# Mutating a nanobody against ferredoxin:thioredoxin reductase

The target is ferredoxin:thioredoxin reductase from Alkalispirochaeta, possibly a single domain of it: MKKRSLEETRRFIEQAARHYGWVPVQDQEFHDQIARGLTENVNRYGYYLCPCRDGEGLRQEDRDIICPCRYAAPDIDDHGQCFCGLFLSPGKAREGSPVSQIPERRPQNY

The starting nanobody, numbered sequentially along its chain: EVQLVESGGGVVQPGGSLRLSCVASRIIVSTRMMAWYRQTPGNQRDWLATITPSGITIYADSVKGRFTVSRDNAKNTVYLQMNSLRPEDTALYYCRDNFYGYWGQGTLVTVSS

Predicted complex (target, then binder):
């Protein structure tokens, strides 16, 4: 199986942002860390598993946290950023404020 | 407040090895993207390596194959194993949670004859 490249991941990020009306995080070093994490995950699991979360490694179990995750839109509405900080609202991007830890919206089982 | 305390730095000869430690308080390292950076005088801090919550490790090209990031969740500690050290690796080394902009004092690594 051919491995996905970092450049393919960068294109994916741009396409997803354009589709949803979001802006990729502008801190290039942070962007590169997330993009490299996504690249490792797609090559390991076969899908762009969120690098900021610990998934099950099975597509059906991880469906809600495949990038862009199910929680990205409401998190961007509420905080200006998604959980990983990869995608920003246009307003937050214009402000230039740094990404931060936001509360986990994903339901957790105990 | 979040505290990250780096240790394990020292003086080694070229080709030598060191293991750096980063003990965290007030965060759980296994739930975070934890990263190592280094800084030389007059330059910005450079990213080196990151370990993700799932245990995926990613590296800057300059250190890939020589440095290994890992963690011990029971000790809430992140490690950087540095092998095949070169004089260019001389720097102050920091660990960091990617979202908190707090920098500690770091741990100094000197690679010289």
């Amino acid at each position: 199986m051919k491995k996905r490249s970092l450049e393919e991941t960068r294109r994916f990020i741009e396409q997803a942002a354009r589709h949803y009306g979001w802006v990729p995080v502008q801190d290039q070093e942070f962007h590169d860390q997330i993009a490299r994490g996504l690249t490792e995950n797609v090559n390991r699991y076969g899908y762009y598993l969120c690098p900021c979360r610990d998934g099950e490694g099975l597509r059906q179990e991880d469906r809600d946290i495949i990038c862009p995750c199910r929680y990205a839109a409401p998190d961007i509405d509420d905080h200006g950023q998604c959980f990983c900080g990869l995608f920003l609202s246009p307003g937050k991007a214009r402000e230039g404020s740094p990404v931060s830890q936001i509360p986990e919206r994903r339901p957790q089982n105990y | 407040e979040v505290q990250l305390v780096e240790s394990g730095g020292g003086v080694v000869q070229p080709g030598g090895s060191l293991r750096l430690s980063c003990v965290a308080s007030r965060i759980i390292v296994s739930t975070r993207m934890m990263a190592w950076y280094r800084q030389t005088p007059g330059n910005q801090r450079d990213w080196l390596a990151t370990i993700t919550p799932s245990g995926i490790t990613i590296y800057a090209d300059s250190v890939k194959g020589r440095f290994t990031v890992s963690r011990d969740n029971a000790k809430n500690t992140v490690y950087l194993q540095m092998n095949s050290l070169r004089p260019e690796d001389t720097a102050l080394y920091y660990c960091r949670d990617n979202f908190y902009g707090y920098w500690g004092q770091g741990t100094l690594v000197t690679v010289s004859s």

All structures, and all verdicts on whether a mutation strengthens, weakens or preserves binding, are computed rather than measured.

## Trial 1

The nanobody takes four mutations: Thr31 to Lys and Arg32 to Leu in CDR1, Pro53 to Lys in CDR2, and Phe99 to Tyr in CDR3. It is predicted to bind much more weakly, so the starting sequence remains the working design.

Originally, Arg32 hydrogen-bonds to target Gln101, Pro53 rests against the target's Cys52–Asp54 loop, and Phe99 nestles among target Phe30, Cys84 and Val99–Gln101. The variant cannot be placed reliably, leaving the cause unknown.

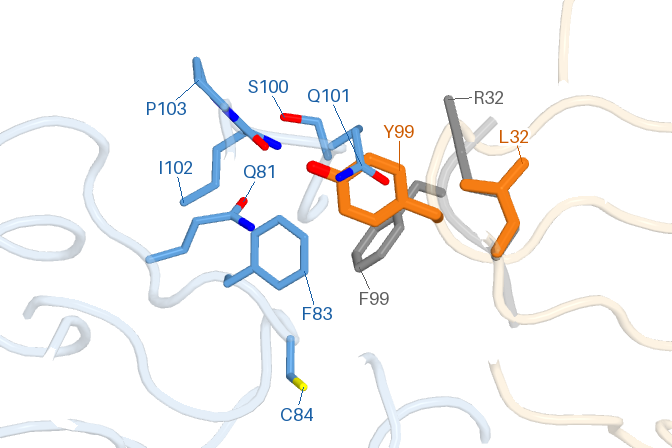
Phe99 to Tyr and Arg32 to Leu are overlaid on the earlier pose, with old side chains gray, new ones orange, and target residues including Phe83, Cys84 and Gln101 blue. In every panel, a dashed line is a polar contact in that particular model; only those that persist from model to model count as bonds in the text.

## Trial 2

Arg32 to Gly, Pro53 to Ala, Ile56 to Leu and Phe99 to Trp leave predicted binding about the same, and are not kept.

Gly32 and Ala53 form backbone hydrogen bonds with target Cys52 and Pro51, respectively. Leu56 adds contact with target Tyr45, while Trp99 leaves target Phe30 and bonds to the backbone of Phe83. Hydrogen bonds from the nanobody's Arg32, Trp47 and Thr50 disappear, so gains and losses may cancel.

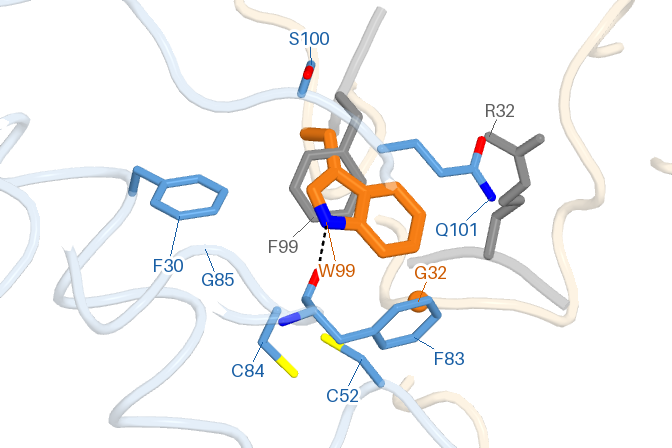
Phe99 to Trp and Arg32 to Gly appear with target Phe30, Cys52, Phe83 and Gln101.

## Trial 3

With Ala35 to Glu, Pro53 to Arg, Ile58 to Tyr and Phe99 to Trp, the nanobody is predicted to bind far more weakly.

No dependable complex emerges. Trp99 was tolerated in trial 2, which shifts suspicion to its companions. Ala35 grazes target Gln33, and glutamate there might bury an unpaired charge.

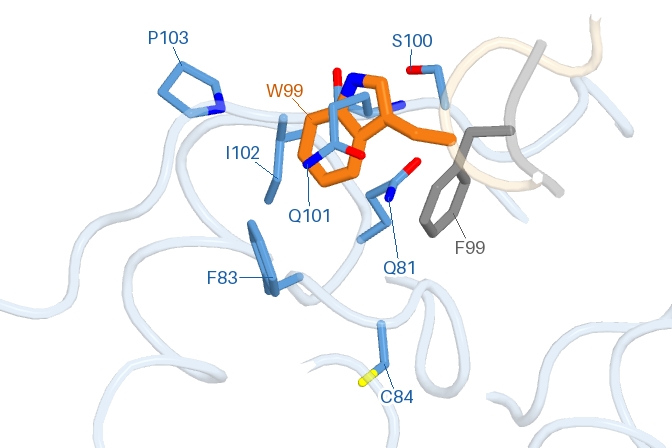
Phe99 to Trp is superimposed on the earlier pose, near target Phe83, Cys84 and Gln101.

## Trial 4

Next come Arg32 to Phe, Pro53 to Lys, Ile58 to Gln and Tyr59 to Trp. This variant is predicted to bind much more weakly.

Ile58 lies along a target helix at Gln33, Arg36 and Gly37. Polar glutamine may cover that surface poorly, although the new arrangement is too uncertain to tell.

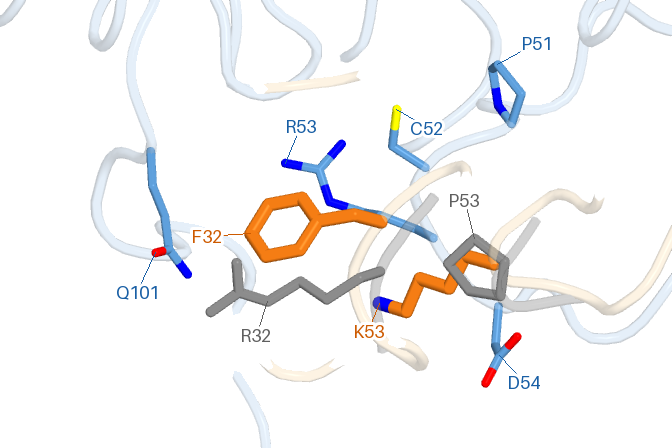
Pro53 to Lys and Arg32 to Phe are shown with target Pro51–Asp54 and Gln101.

## Trial 5

A variant combining Thr50 to Ala, Pro53 to Tyr, Ser54 to Arg and Tyr100 to Arg is predicted to bind far more weakly.

Alanine lacks the hydroxyl that links Thr50 to target Gln33, and two bulky CDR2 residues could crowd the target's Cys52–Asp54 loop. Without a trustworthy structure, both explanations remain inferences.

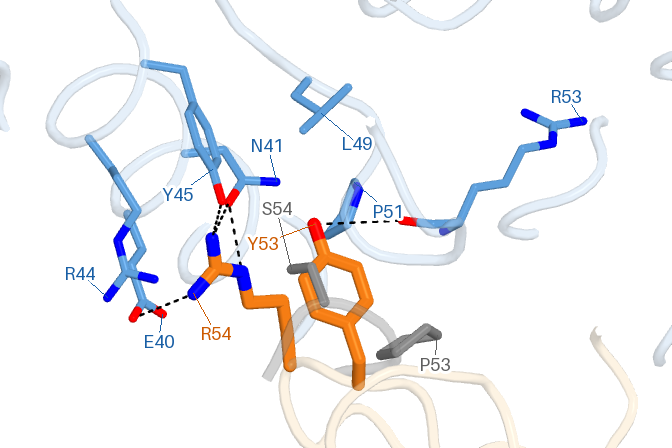
Pro53 to Tyr and Ser54 to Arg appear with target Asn41, Tyr45, Pro51 and Arg53.

## Trial 6

CDR1 receives Thr31 to Arg, Arg32 to Ser and Met33 to Phe. The result is predicted to bind more weakly and is set aside.

Phe33 keeps methionine's contacts with target Ile34 and Cys52 and adds Phe30. Ser32 only brushes target Gln101, which now bonds to the backbone of Arg31. Elsewhere, new hydrogen bonds form, but Trp47 loses its bond to target Glu29, and CDR2 loses packing against target Arg53 and Asp54. These mixed changes identify no single cause.

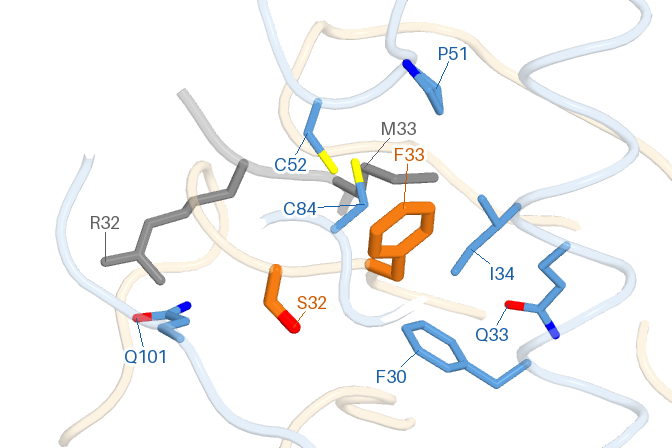
Met33 to Phe and Arg32 to Ser are drawn with target Phe30, Ile34, Cys52 and Gln101.

## Trial 7

After Thr31 to Ser, Thr52 to Arg, Ile56 to Phe and Tyr100 to Ile, the nanobody is predicted to bind much more weakly.

Thr52 sits at the edge of target Pro51, and Ile56 leans on target Glu40 and Arg44. Larger residues may not fit there, but the variant's placement is unresolved.

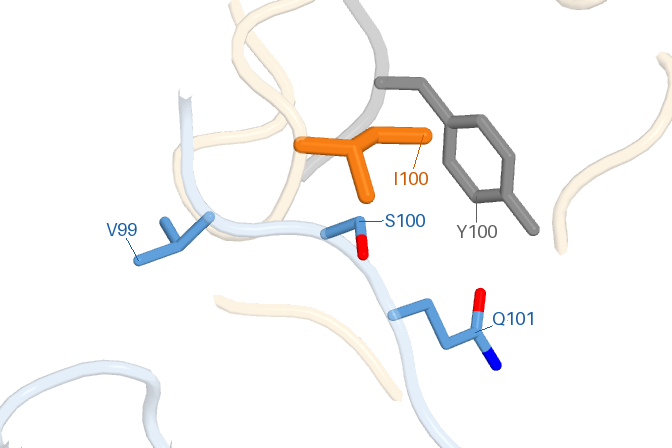
Tyr100 to Ile is shown with target Val99, Ser100 and Gln101.

## Trial 8

The mutations are Arg32 to Ser, Met33 to Trp, Ser54 to Trp and Asn98 to Trp. The variant is predicted to bind far more weakly.

Met33 and Asn98 both meet the target helix carrying Phe30 and Ile34. Tryptophans at both positions could overfill that space, though no reliable model confirms this.

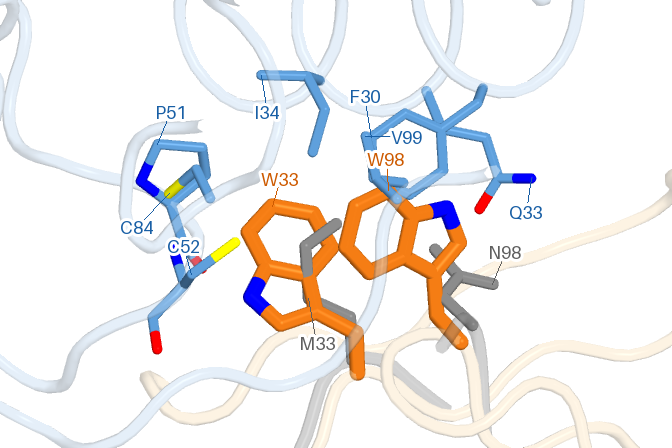
Met33 to Trp and Asn98 to Trp are overlaid on the earlier pose, with target Phe30, Gln33 and Ile34.

## Trial 9

With Thr31 to Arg, Ser54 to Gly, Ile58 to Leu and Asn98 to Phe, the nanobody is predicted to bind more tightly. It becomes the working design.

Asn98 touched target Phe30 and hydrogen-bonded to Gln33. Phe98 gives up that bond but covers both residues and Ile34, plausibly burying more nonpolar surface. Leu58 trades contact with target Gln33 for Glu40, Gly54 only skims the target loop, and Arg31 makes no lasting contact. Phe98 is an appealing explanation, but its effect is not isolated.

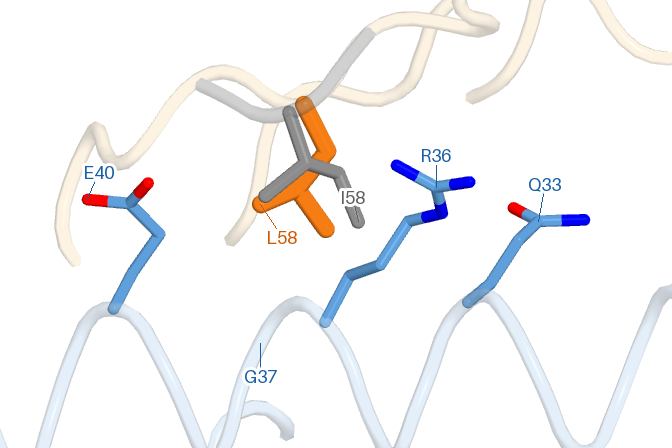
Ile58 to Leu appears with target Gln33, Arg36, Gly37 and Glu40.

## Trial 10

The new working design takes Arg32 to Asn, Pro53 to His, Ile56 to Trp and Leu58 to Arg, and is then predicted to bind much more weakly.

Leu58 lies against target Arg36, where another arginine could be repelled, and histidine adds bulk at position 53. No credible complex is available to separate these possibilities.

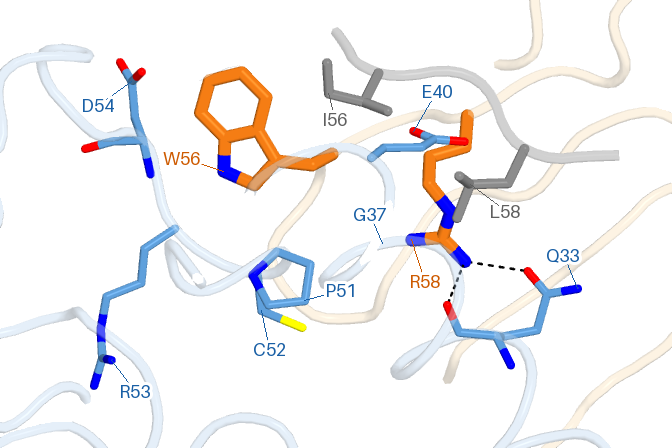
Leu58 to Arg and Ile56 to Trp are drawn with target Gln33, Gly37, Glu40 and Pro51.

## Trial 11

Leu58 to Thr, Tyr59 to Phe, Phe99 to Ile and Tyr100 to His yield a nanobody predicted to bind far more weakly.

Its binding geometry is uncertain. Tyr59 and Tyr100 had little or no target contact, so shrinking the well-packed Leu58 and Phe99 seems the likelier cause.

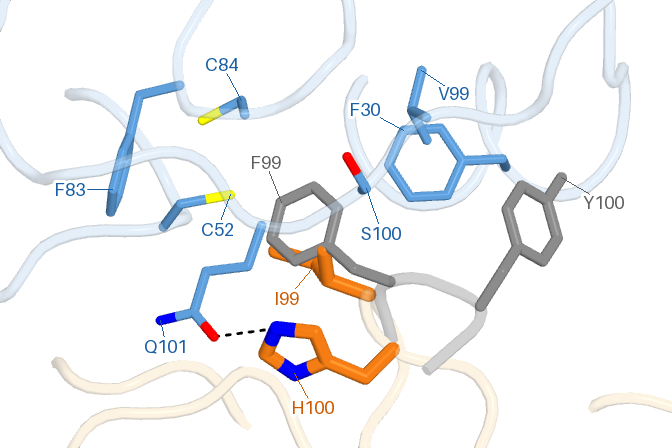
Phe99 to Ile and Tyr100 to His appear with target Phe30, Cys84, Val99 and Gln101.

## Trial 12

This trial combines Pro53 to Trp, Gly54 to Lys, Leu58 to Thr and Phe98 to Trp. The variant is predicted to bind much more weakly.

Like every earlier variant with a large residue at position 53, it finds no convincing fit. This suggests limited room beside target Cys52 and Arg53.

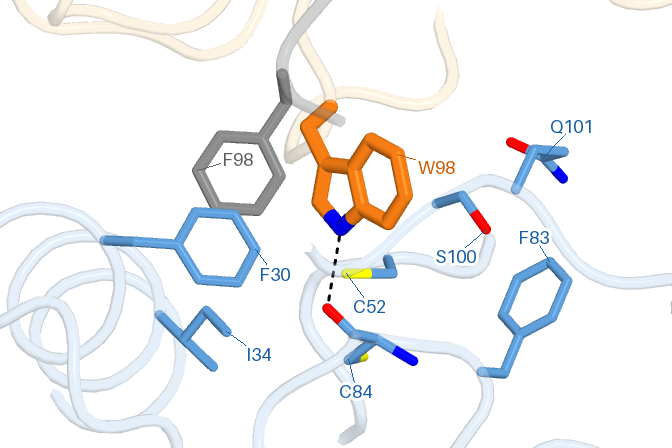
Phe98 to Trp is shown with target Phe30, Ile34 and Cys52.

## Trial 13

Given Gly54 to Asp, Phe99 to Leu and Tyr100 to Arg, the nanobody is predicted to bind far more weakly.

The new aspartate might repel the target's own Asp54, while leucine may underfill the site Phe99 occupied. The new contacts cannot be established.

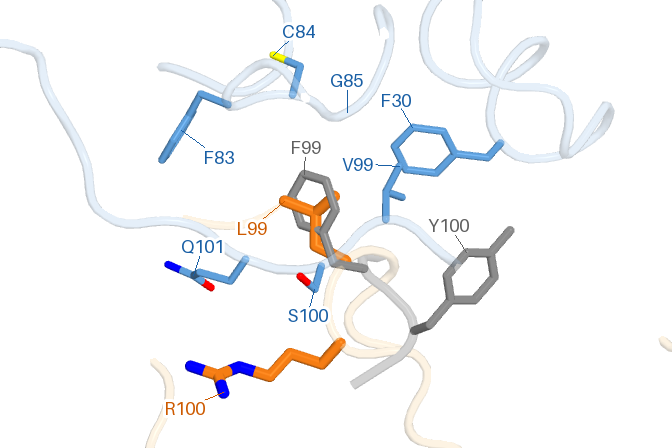
Phe99 to Leu and Tyr100 to Arg are drawn with target Phe30, Cys84 and Val99–Gln101.

## Trial 14

Gly54 to Ser and Phe98 to Asn restore starting residues, alongside Phe99 to Asn. This combination is predicted to bind much more weakly.

Ser54 and Asn98 make only glancing contacts, and Trp47 loses a hydrogen bond to target Gln33. Asn99 retains target Ser100 and Gln101 but no longer reaches Phe30, Cys84 or Val99. Small polar side chains apparently cannot replace the two rings on this hydrophobic patch.

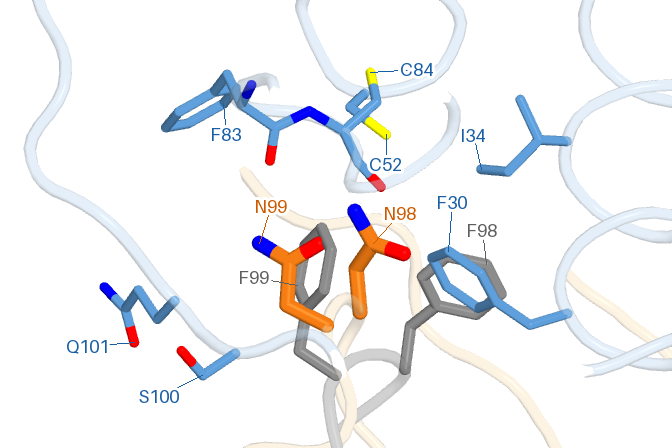
Phe99 to Asn and Phe98 to Asn appear with target Phe30, Ile34, Cys84 and Gln101.

## Trial 15

With Thr52 to Val, Gly54 to Asn and Tyr100 to Thr, the nanobody is predicted to bind far more weakly.

Val52 still grazes target Pro51, position 100 remains out of steady contact, and Asn54 gains a hydrogen bond to target Asn41 and packing against Asp54. The contacts do not explain the loss.

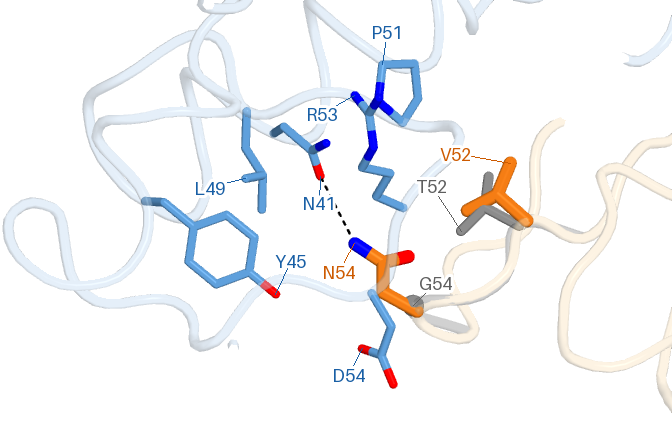
Gly54 to Asn and Thr52 to Val are shown with target Asn41, Pro51 and Asp54.

## Trial 16

Ile28 to Thr, Met33 to Phe and Tyr100 to Ser give a variant predicted to bind more tightly. It becomes the working design.

Positions 28 and 100 make no stable target contact before or after. Phe33 keeps target Ile34 and Cys52, leaves Pro51 and gains Phe30 and Gln33. Nearby, Thr52 bonds to the backbone of target Pro51, while Tyr37 loses its bond to target Gln33.

The ring may fill the hydrophobic patch better than methionine. However, it also appeared in the unfavorable trial 6, so any benefit probably depends on context, perhaps on having Phe98 or retaining Arg32.

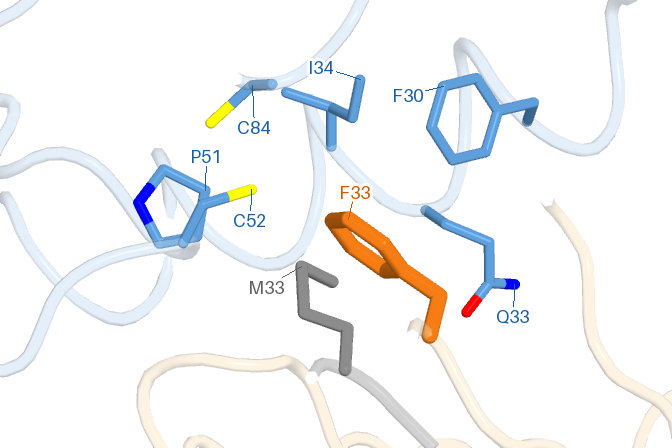
Met33 to Phe is drawn with target Phe30, Gln33, Ile34 and Cys52.

## Trial 17

After Phe33 to His, Thr50 to Ile and Leu58 to Phe, the nanobody is predicted to bind much more weakly, and the mutations are discarded.

Histidine brings polarity to the patch around target Phe30, and isoleucine cannot reproduce Thr50's hydrogen bond to target Gln33. Either could matter, but the modelled complex is unreliable.

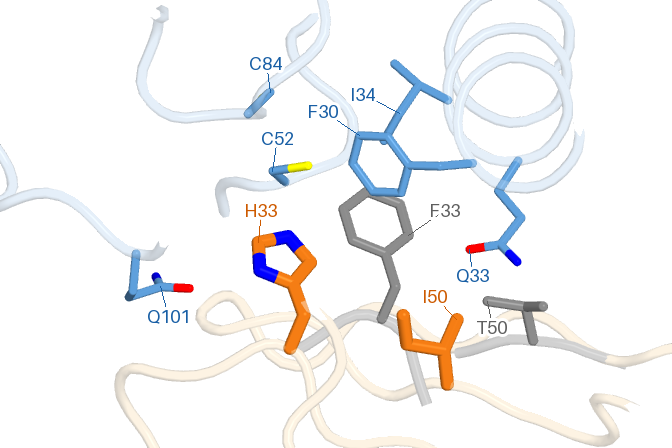
Phe33 to His and Thr50 to Ile appear with target Phe30, Gln33, Ile34 and Cys52.

## The final design and what the target favors

The best design comes from trial 16 and is predicted to bind much more tightly than the start. It carries Ile28 to Thr, Thr31 to Arg, Met33 to Phe, Ser54 to Gly, Ile58 to Leu, Asn98 to Phe and Tyr100 to Ser.

Its sequence: EVQLVESGGGVVQPGGSLRLSCVASRITVSRRFMAWYRQTPGNQRDWLATITPGGITLYADSVKGRFTVSRDNAKNTVYLQMNSLRPEDTALYYCRDFFSGYWGQGTLVTVSS

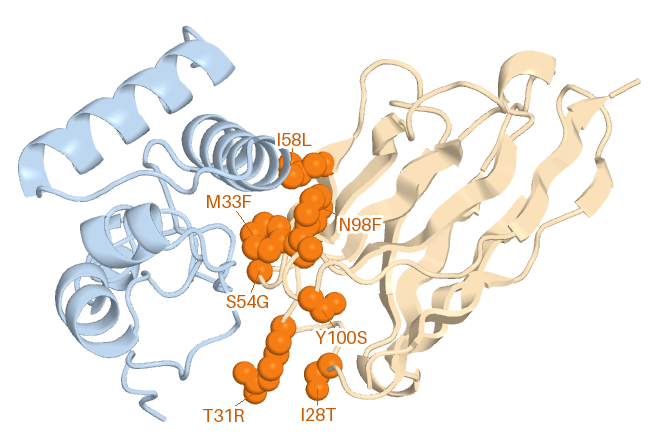
The final complex shows the target in pale blue, the nanobody in pale orange and the mutated side chains as orange spheres.

The predictions favor phenylalanines at nanobody positions 33, 98 and 99, clustered around target Phe30. Polar contacts surround them: Thr50 bonds to target Gln33, Arg32 to target Gln101, and Tyr37 and Arg96 to target Glu29, the latter through a salt bridge.

In CDR2, they favor compact residues at positions 52–54, where Thr52 and Gly54 bond to the backbone of target Pro51, and medium aliphatic side chains at 56 and 58 along the target helix.

They disfavor bulk at 52–54, aromatic or polar residues at 58, and loss of the ring at 99. Because mutations always came in groups, each of these preferences is an inference.